Client: The target is Axin interactor, dorsalization-associated protein: MTLLTIRIEKIGLKDAGQCIDPYITVSVKDLNGIDLTPVQDTPVASRKEDTYVHFNVDIEIQKHVEKLTKGAAIFFEFKHYKPKKRFTSTKWFAFMEMDEIKPGANCNRTVQETH

The starting nanobody, numbered sequentially, is: QVQLVESGGGSVQPGGSLRLSCVVSGYSISTFQIGWFRQVPGKGLEWVSGIHVKRGRTYYADSVKGRFTISQDNAKNTVYLQMNSLKPEDTAMYYCAAKSDSSTDDDGDLYWGKGTQVTVSS

Here is the predicted structure of the unmutated complex.
Amino acid sequence: MTLLTIRIEKIGLKDAGQCIDPYITVSVKDLNGIDLTPVQDTPVASRKEDTYVHFNVDIEIQKHVEKLTKGAAIFFEFKHYKPKKRFTSTKWFAFMEMDEIKPGANCNRTVQETH
Amino acid sequence: QVQLVESGGGSVQPGGSLRLSCVVSGYSISTFQIGWFRQVPGKGLEWVSGIHVKRGRTYYADSVKGRFTISQDNAKNTVYLQMNSLKPEDTAMYYCAAKSDSSTDDDGDLYWGKGTQVTVSS
Repeated sequence: MTLLTIRIEKIGLKDAGQCIDPYITVSVKDLNGIDLTPVQDTPVASRKEDTYVHFNVDIEIQKHVEKLTKGAAIFFEFKHYKPKKRFTSTKWFAFMEMDEIKPGANCNRTVQETH
Repeated sequence: QVQLVESGGGSVQPGGSLRLSCVVSGYSISTFQIGWFRQVPGKGLEWVSGIHVKRGRTYYADSVKGRFTISQDNAKNTVYLQMNSLKPEDTAMYYCAAKSDSSTDDDGDLYWGKGTQVTVSS
């Protein structure tokens, strides 16, 4: 039986260097949006640039690929802490359907805000 | 340029319904994953619902499952959020956001609307 590993290399965001304690949450959802796996957090990223947050981490999905229902998707949220407001907020998201995943796939994301 | 415009917000009593619209211009919605987020003043954005437009797959946060329905109309380049059985805790500014549908090796563009207010009060 096969476990899927997703490599999250970097996320591109406007003002990425201003993000405090940035991390990614990862979960697998079925067709109805119900979590098939526990939500997993990446470690907080420490390497930031003006437009990128670099994670370079592997996330092992906590369910064998053969046991995932057809149409399952991986849900990603980028979260960061706003210390003046004292809460964590989502700044980016993505759904990646399981049947779109290529062998050796990595998750690279860039967020651009249009003025 | 890609633009997102939300509409359909307003004031309702608890138990009421509203239908939000997110009209996209500049590109076909079929090139995006689209999500609804909400924000109460003084709190961060909370994901509410999402749709993978090309595949027609829909996703919901646990707090809204069974009450909210996300849908699409490709001819109008629009995504909807039907909100039923509204509660005071659903009061928030609602935003739609579009992200390019891309592989794991691609950078994606993310676009945000300006938001539409939903107020649920007795």

Consultant: All the structures and binding effects here are computed, not measured.

Client: The binder's Q33, in CDR1, lies against target F95 and hydrogen-bonds to its backbone. Does Q33->V leave binding unchanged?

Consultant: No, predicted binding drops sharply, and the mutant has no reliable pose. Valine's side chain cannot form that hydrogen bond, which may matter in this design. The starting sequence stays.

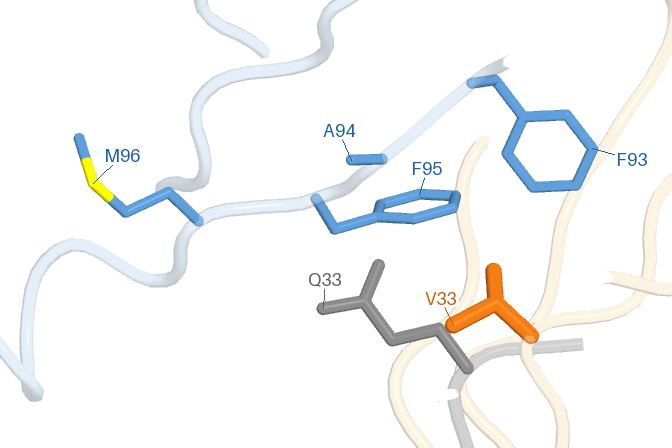
Q33->V near target F93 and F95, with the old side chain gray, the new one orange and target residues blue. These views use one predicted model apiece and draw its polar contacts as dashes; the text goes by what most predictions agree on, which may be fewer bonds.

Client: Binder G35, also in CDR1, only grazes target F93. Comment on whether G35->M favours or disfavours binding.

Consultant: It disfavours predicted binding and is dropped. The complex becomes uncertain, perhaps because methionine needs more room than this site offers.

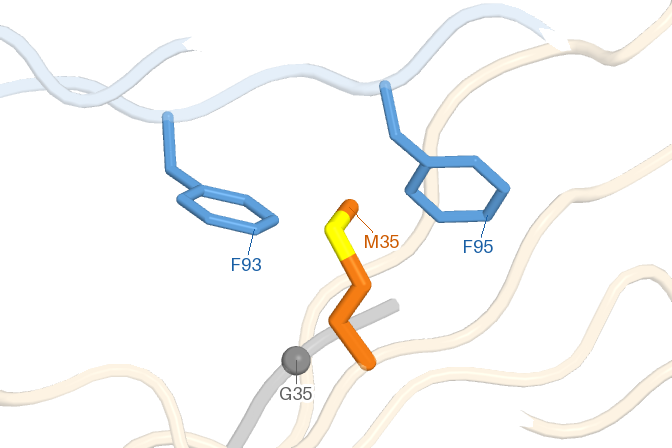
G35->M near target F93 and F95.

Client: In CDR2, binder R57 touches target L31 and G71, hydrogen-bonds to the G71 backbone and forms a salt bridge with E97. Characterise the outcome of R57->K.

Consultant: Impaired binding is predicted, with no dependable pose, so arginine stays. Lysine keeps the charge but probably cannot bridge those partners as the broad guanidinium group does.

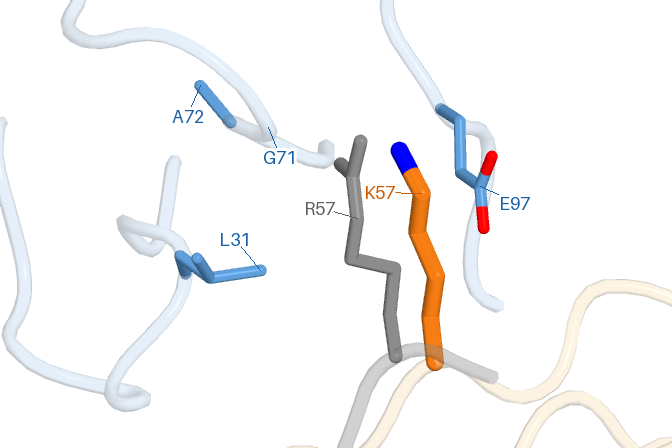
R57->K near target L31, G71 and E97.

Client: The binder's D105 and D106, in CDR3, make no stable target contact. What's the verdict on D105->F with D106->E?

Consultant: Favourable: much stronger predicted binding, making this the best design so far. F105 rests on target W92, E106 brushes G12, and the backbone of binder G108 gains hydrogen bonds to both. An aromatic ring plausibly suits this hydrophobic patch better than a carboxylate, though neither change is tested alone.

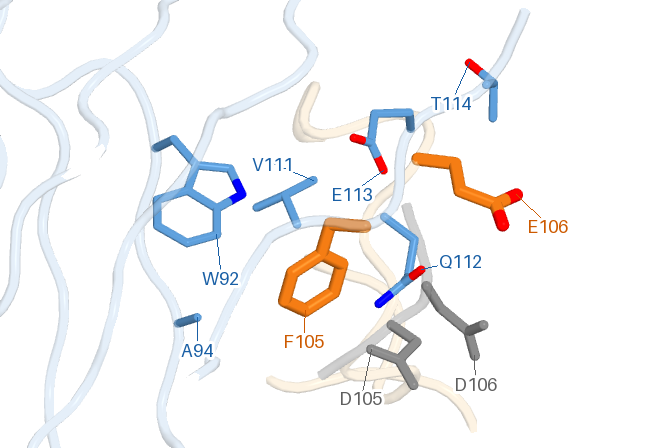
D105->F and D106->E near target W92 and A94, with the old binder laid onto the new pose.

Client: In that design's CDR3, D101 sits near the target's like-charged E100, and S102 has no lasting contact. Does D101->N with S102->P lose or gain affinity?

Consultant: It gains predicted affinity, and both changes carry forward. N101 hydrogen-bonds to E100, likely replacing repulsion with attraction. P102 makes no stable contact but may stiffen the loop, so the credit cannot be divided. Binder Y59 gains contacts with target D30 and G71, while G108 loses its bond to target G12.

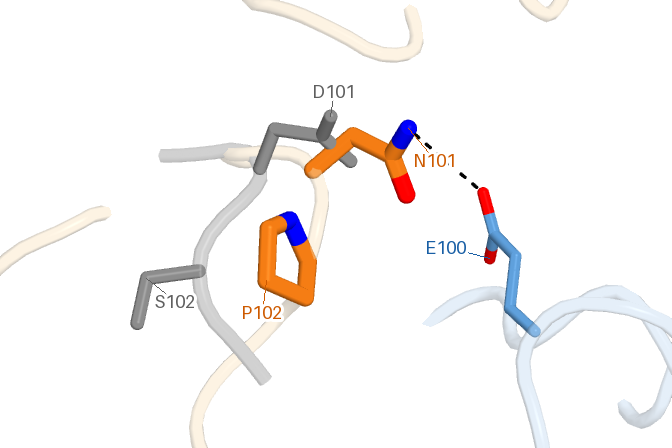
D101->N and S102->P near target E100.

Client: Binder Q33 still touches target F95 and bonds to its backbone. Does Q33->V leave binding unchanged in this background?

Consultant: No, predicted binding goes up, giving a new best design so far. V33 keeps the F95 contact, and binder P102 now forms a backbone hydrogen bond with F95, although N101 loses its bond to target E100. The altered CDR3 may supply what glutamine once did, which would explain why the same change hurts the starting design.

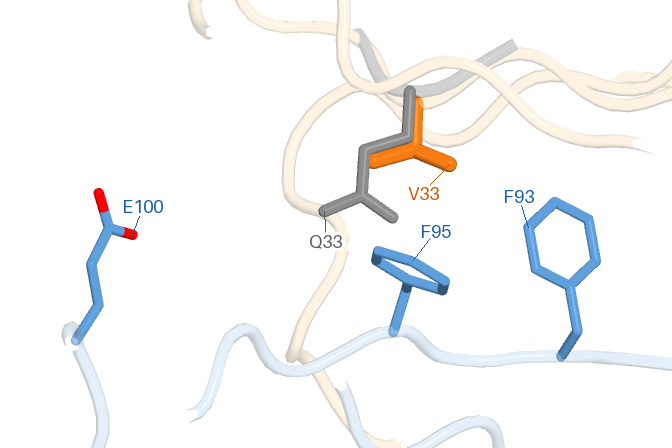
Q33->V near target F93, F95 and E100.

Client: Binder R55, in CDR2, lies against target E97 and E100 and forms salt bridges with both and with D99. P102 has that bond to target F95. Comment on whether R55->K with P102->S favours binding.

Consultant: The pair strongly disfavours predicted binding and is discarded. K55 keeps the salt bridges but loses the packing, while S102 loses the F95 bond and only skims E100. Arginine's shape, proline's rigidity or both may matter.

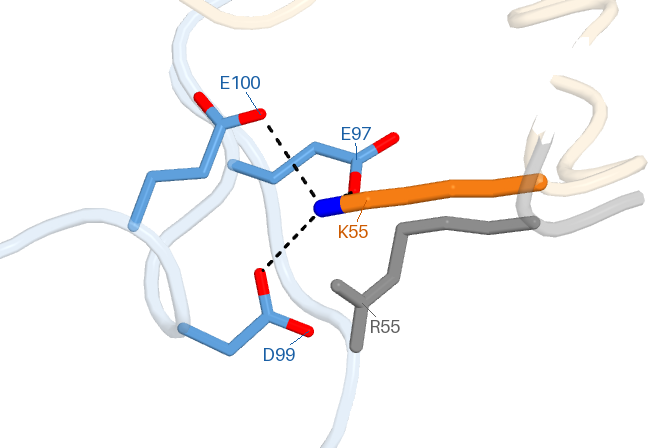
R55->K near target E97, D99 and E100.

Client: Binder V33 touches target F95. Y59, in CDR2, contacts target K29, D30, L31, A73 and F95, and hydrogen-bonds to E97 and the G71 backbone. Characterise V33->S with Y59->I.

Consultant: Severely impaired binding is predicted, so neither is kept. The pose shifts, S33 only grazes target F93 and F95, and I59 meets F75 and F95 without tyrosine's hydrogen bonds. Losing nonpolar surface at 33 and the ring and hydroxyl at 59 could each contribute.

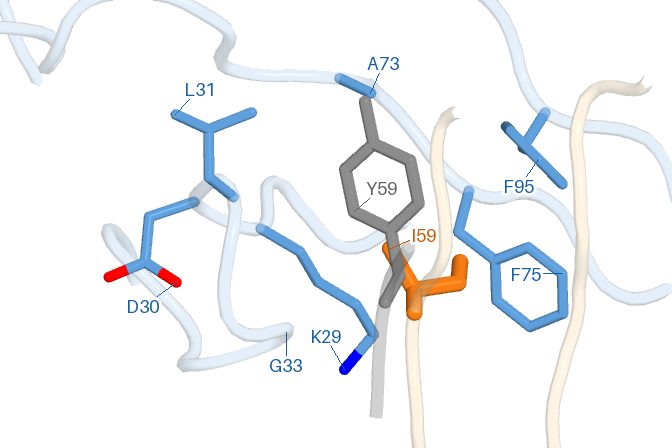
Y59->I near target K29, D30, L31, A73, F75 and F95.

Client: Binder T58, in CDR2, brushes target D30 and L31. F105 now nestles among target I8, I11, F76, W92, A94, M96, N108 and R109, with backbone bonds to G12 and N108. What's the verdict on T58->S with F105->G?

Consultant: Unfavourable: far weaker predicted binding, and both are dropped. S58 still brushes L31, but G105 merely grazes N108 and R109, and binder P102 and S103 lose hydrogen bonds. Emptying the hydrophobic pocket is the likelier cause, though it is not isolated.

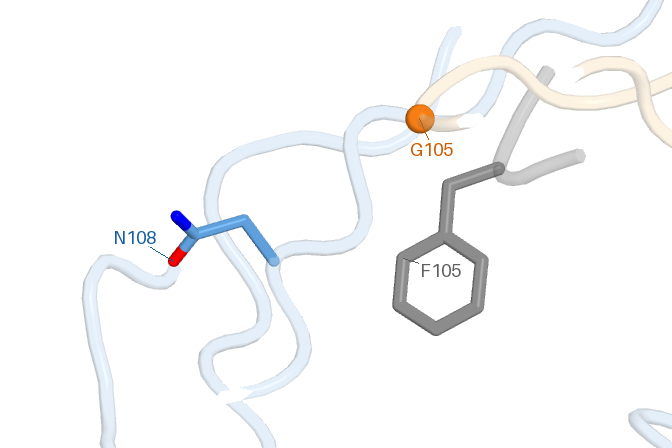
F105->G near target N108, with the old binder laid onto the new pose.

Client: Binder D107, in CDR3, touches target L13, hydrogen-bonds to the G12 and K14 backbones, and forms a salt bridge with K14, though like-charged D15 is close. Does D107->A lose or gain affinity?

Consultant: It loses much predicted affinity, so aspartate stays. A107 just rests against G12, and neighbouring E106 loses its contacts with target G12 and W92. The K14 interactions apparently outweigh any repulsion from D15.

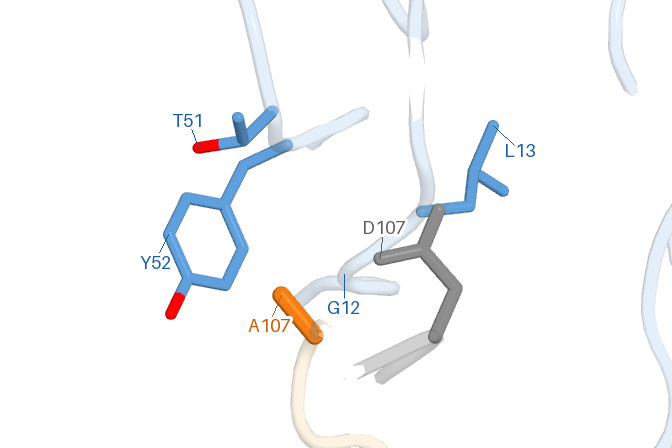
D107->A near target G12 and L13, with the old binder laid onto the new pose.

Client: Binder Y59 spans target K29 to L31, F95 and E97, while A98, in CDR3, lightly touches target F93. Does Y59->E with A98->N leave binding unchanged?

Consultant: No, predicted binding falls steeply, leaving no trustworthy pose, and the mutant is set aside. Glutamate removes the ring and brings negative charge toward E97, while asparagine may crowd F93.

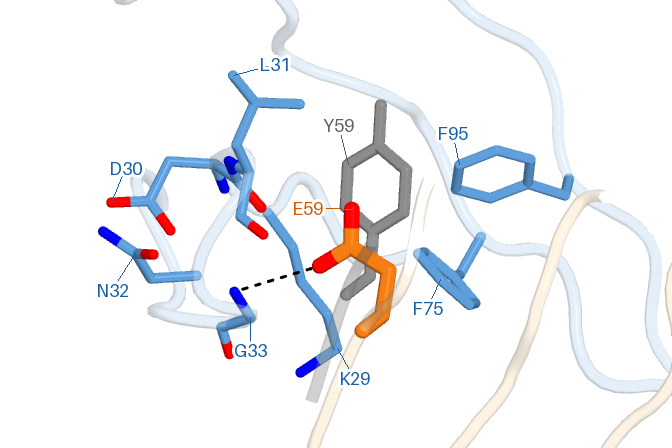
Y59->E near target K29, D30, L31 and F95.

Client: Binder R57 now touches target L31 and G71 and pairs with E97 and D99, beside Y59's broad footprint. Comment on whether R57->K with Y59->V favours binding.

Consultant: It heavily disfavours predicted binding and is not kept. No pose is convincing. Lysine alone already hurts the starting design, and valine probably cannot cover tyrosine's surface.

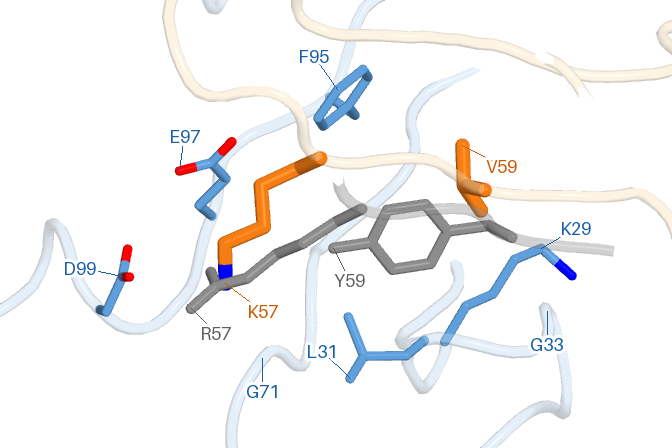
R57->K and Y59->V near target L31, G71, F95, E97 and D99.

Client: Binder R57 has those salt bridges, and L110, in CDR3, leans on target W92 and F93. Characterise R57->Y with L110->K.

Consultant: Greatly impaired binding is predicted, with the placement uncertain, so both are dropped. Tyrosine cannot form salt bridges, and lysine would put a charge against aromatic rings. Either could be responsible.

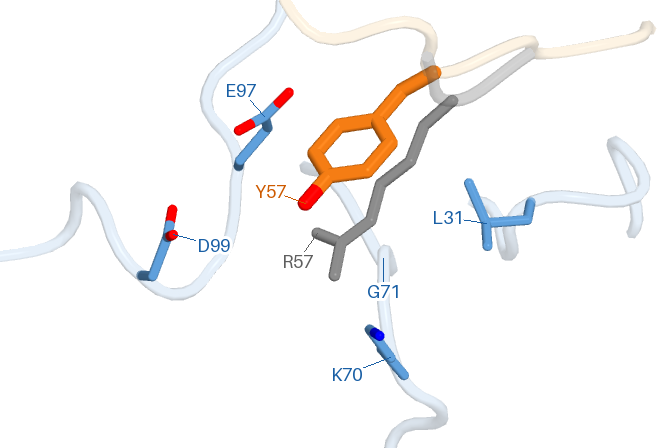
R57->Y near target L31, G71, E97 and D99.

Client: Binder P102 bonds to target F95, and F105 fills the pocket by target I11 and W92. What's the verdict on P102->S with F105->D?

Consultant: Unfavourable: much weaker predicted binding and no reliable pose, so neither carries forward. Both restore starting residues, plausibly loosening the loop and offering a charge to a hydrophobic pocket.

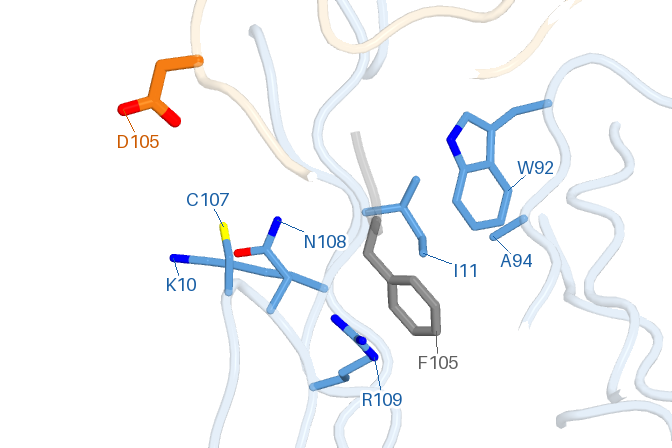
F105->D near target I11, W92 and A94, with the mutant laid onto the earlier design's pose.

Client: Binder F105 occupies that pocket, while D107 holds target G12 to K14. Does F105->Q with D107->T lose or gain affinity?

Consultant: It loses substantial predicted affinity and is discarded. The pose moves, Q105 only skims target R109, and T107 has no stable contact. Neutral polar side chains seem to replace neither the ring nor the charge.

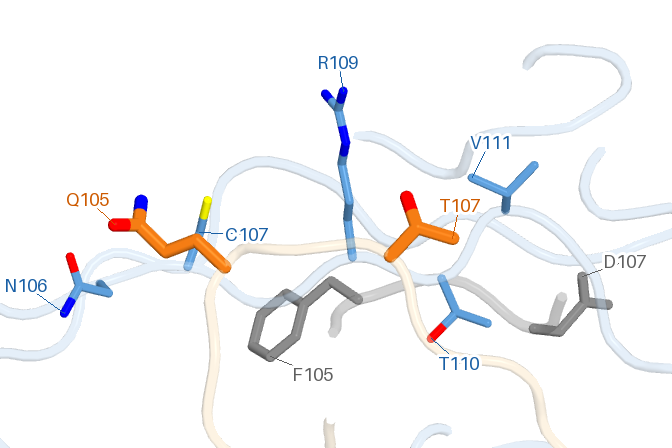
F105->Q and D107->T near target R109 and T110, with the old binder laid onto the new pose.

Client: Binder P102 bonds to target F95, and D107 pairs with target K14. Does P102->R with D107->K leave binding unchanged?

Consultant: No, predicted binding goes far down, and both are dropped. R102 finds no steady partner, K107 just brushes target T114, and binder F105 loses target I8 and I11. Reversing the charge beside K14 and removing proline may both displace the loop.

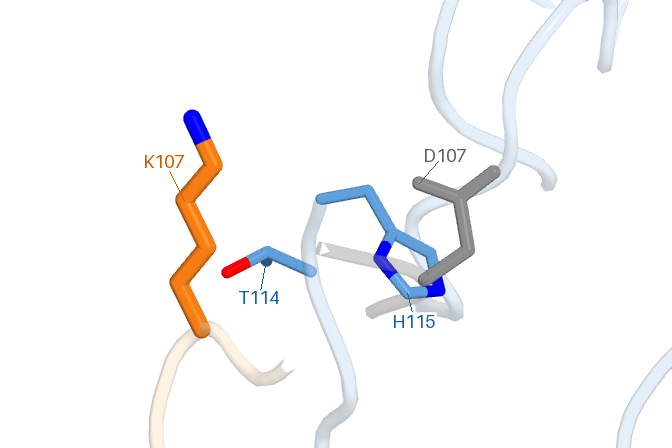
D107->K near target T114 and H115, with the old binder laid onto the new pose.

Client: Binder R55 pairs with target E97, D99 and E100, and Y59 bonds to E97 while touching F95. Comment on whether R55->D with Y59->D favours binding.

Consultant: It strongly disfavours predicted binding, gives no credible pose and is not kept. The acidic patch probably repels the added carboxylates, and tyrosine's ring is lost too.

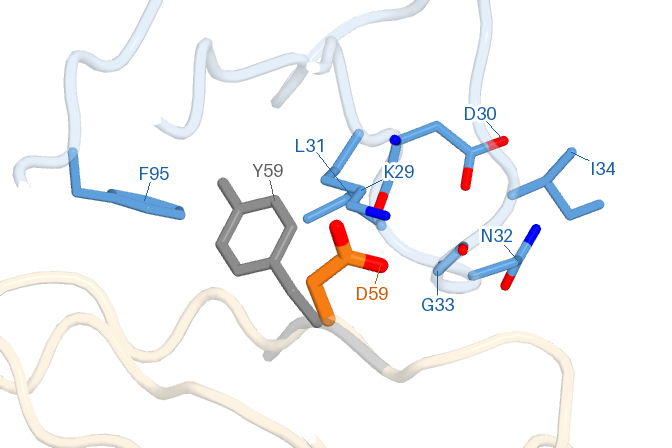
Y59->D near target K29, D30, L31 and F95, with the mutant laid onto the earlier design's pose.

Client: Which design is best overall?

Consultant: The one carrying Q33->V, D101->N, S102->P, D105->F and D106->E. It has a confidently modelled interface and far better predicted binding than the start: QVQLVESGGGSVQPGGSLRLSCVVSGYSISTFVIGWFRQVPGKGLEWVSGIHVKRGRTYYADSVKGRFTISQDNAKNTVYLQMNSLKPEDTAMYYCAAKSNPSTFEDGDLYWGKGTQVTVSS

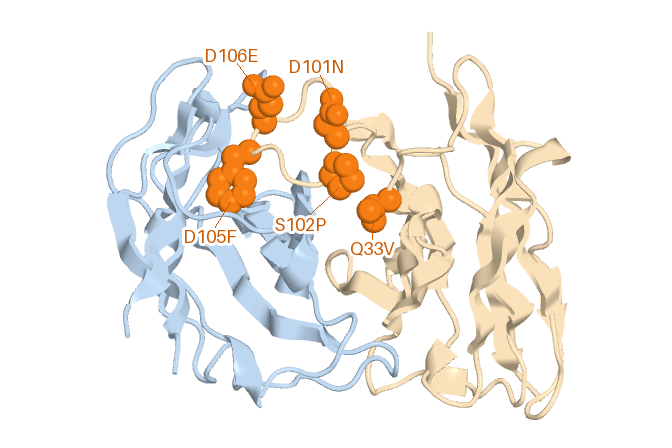
The final complex, with the target pale blue, the binder pale orange and the changed side chains as orange spheres.

Client: What does this target want from a binder?

Consultant: The predictions favour hydrophobic cover for target W92, F93 and F95, from binder V33, F37 and L110, with F105's ring in the pocket around target I11, F76 and W92. Valine at 33 helps only with the altered CDR3, where P102 bonds to target F95.

They also favour matched charges: arginines at binder 55 and 57 for target E97, D99 and E100, aspartate at 107 for target K14, and neutral asparagine at 101. Binder Y59 joins packing and hydrogen bonding through its ring and hydroxyl.

They disfavour bulk at binder 35, lysine for those arginines, acids facing the acidic patch, small or polar residues at 105, and losing P102, Y59 or D107. Among these losses, only G35->M, R57->K and D107->A are tested alone, so the rest are inferences from paired changes.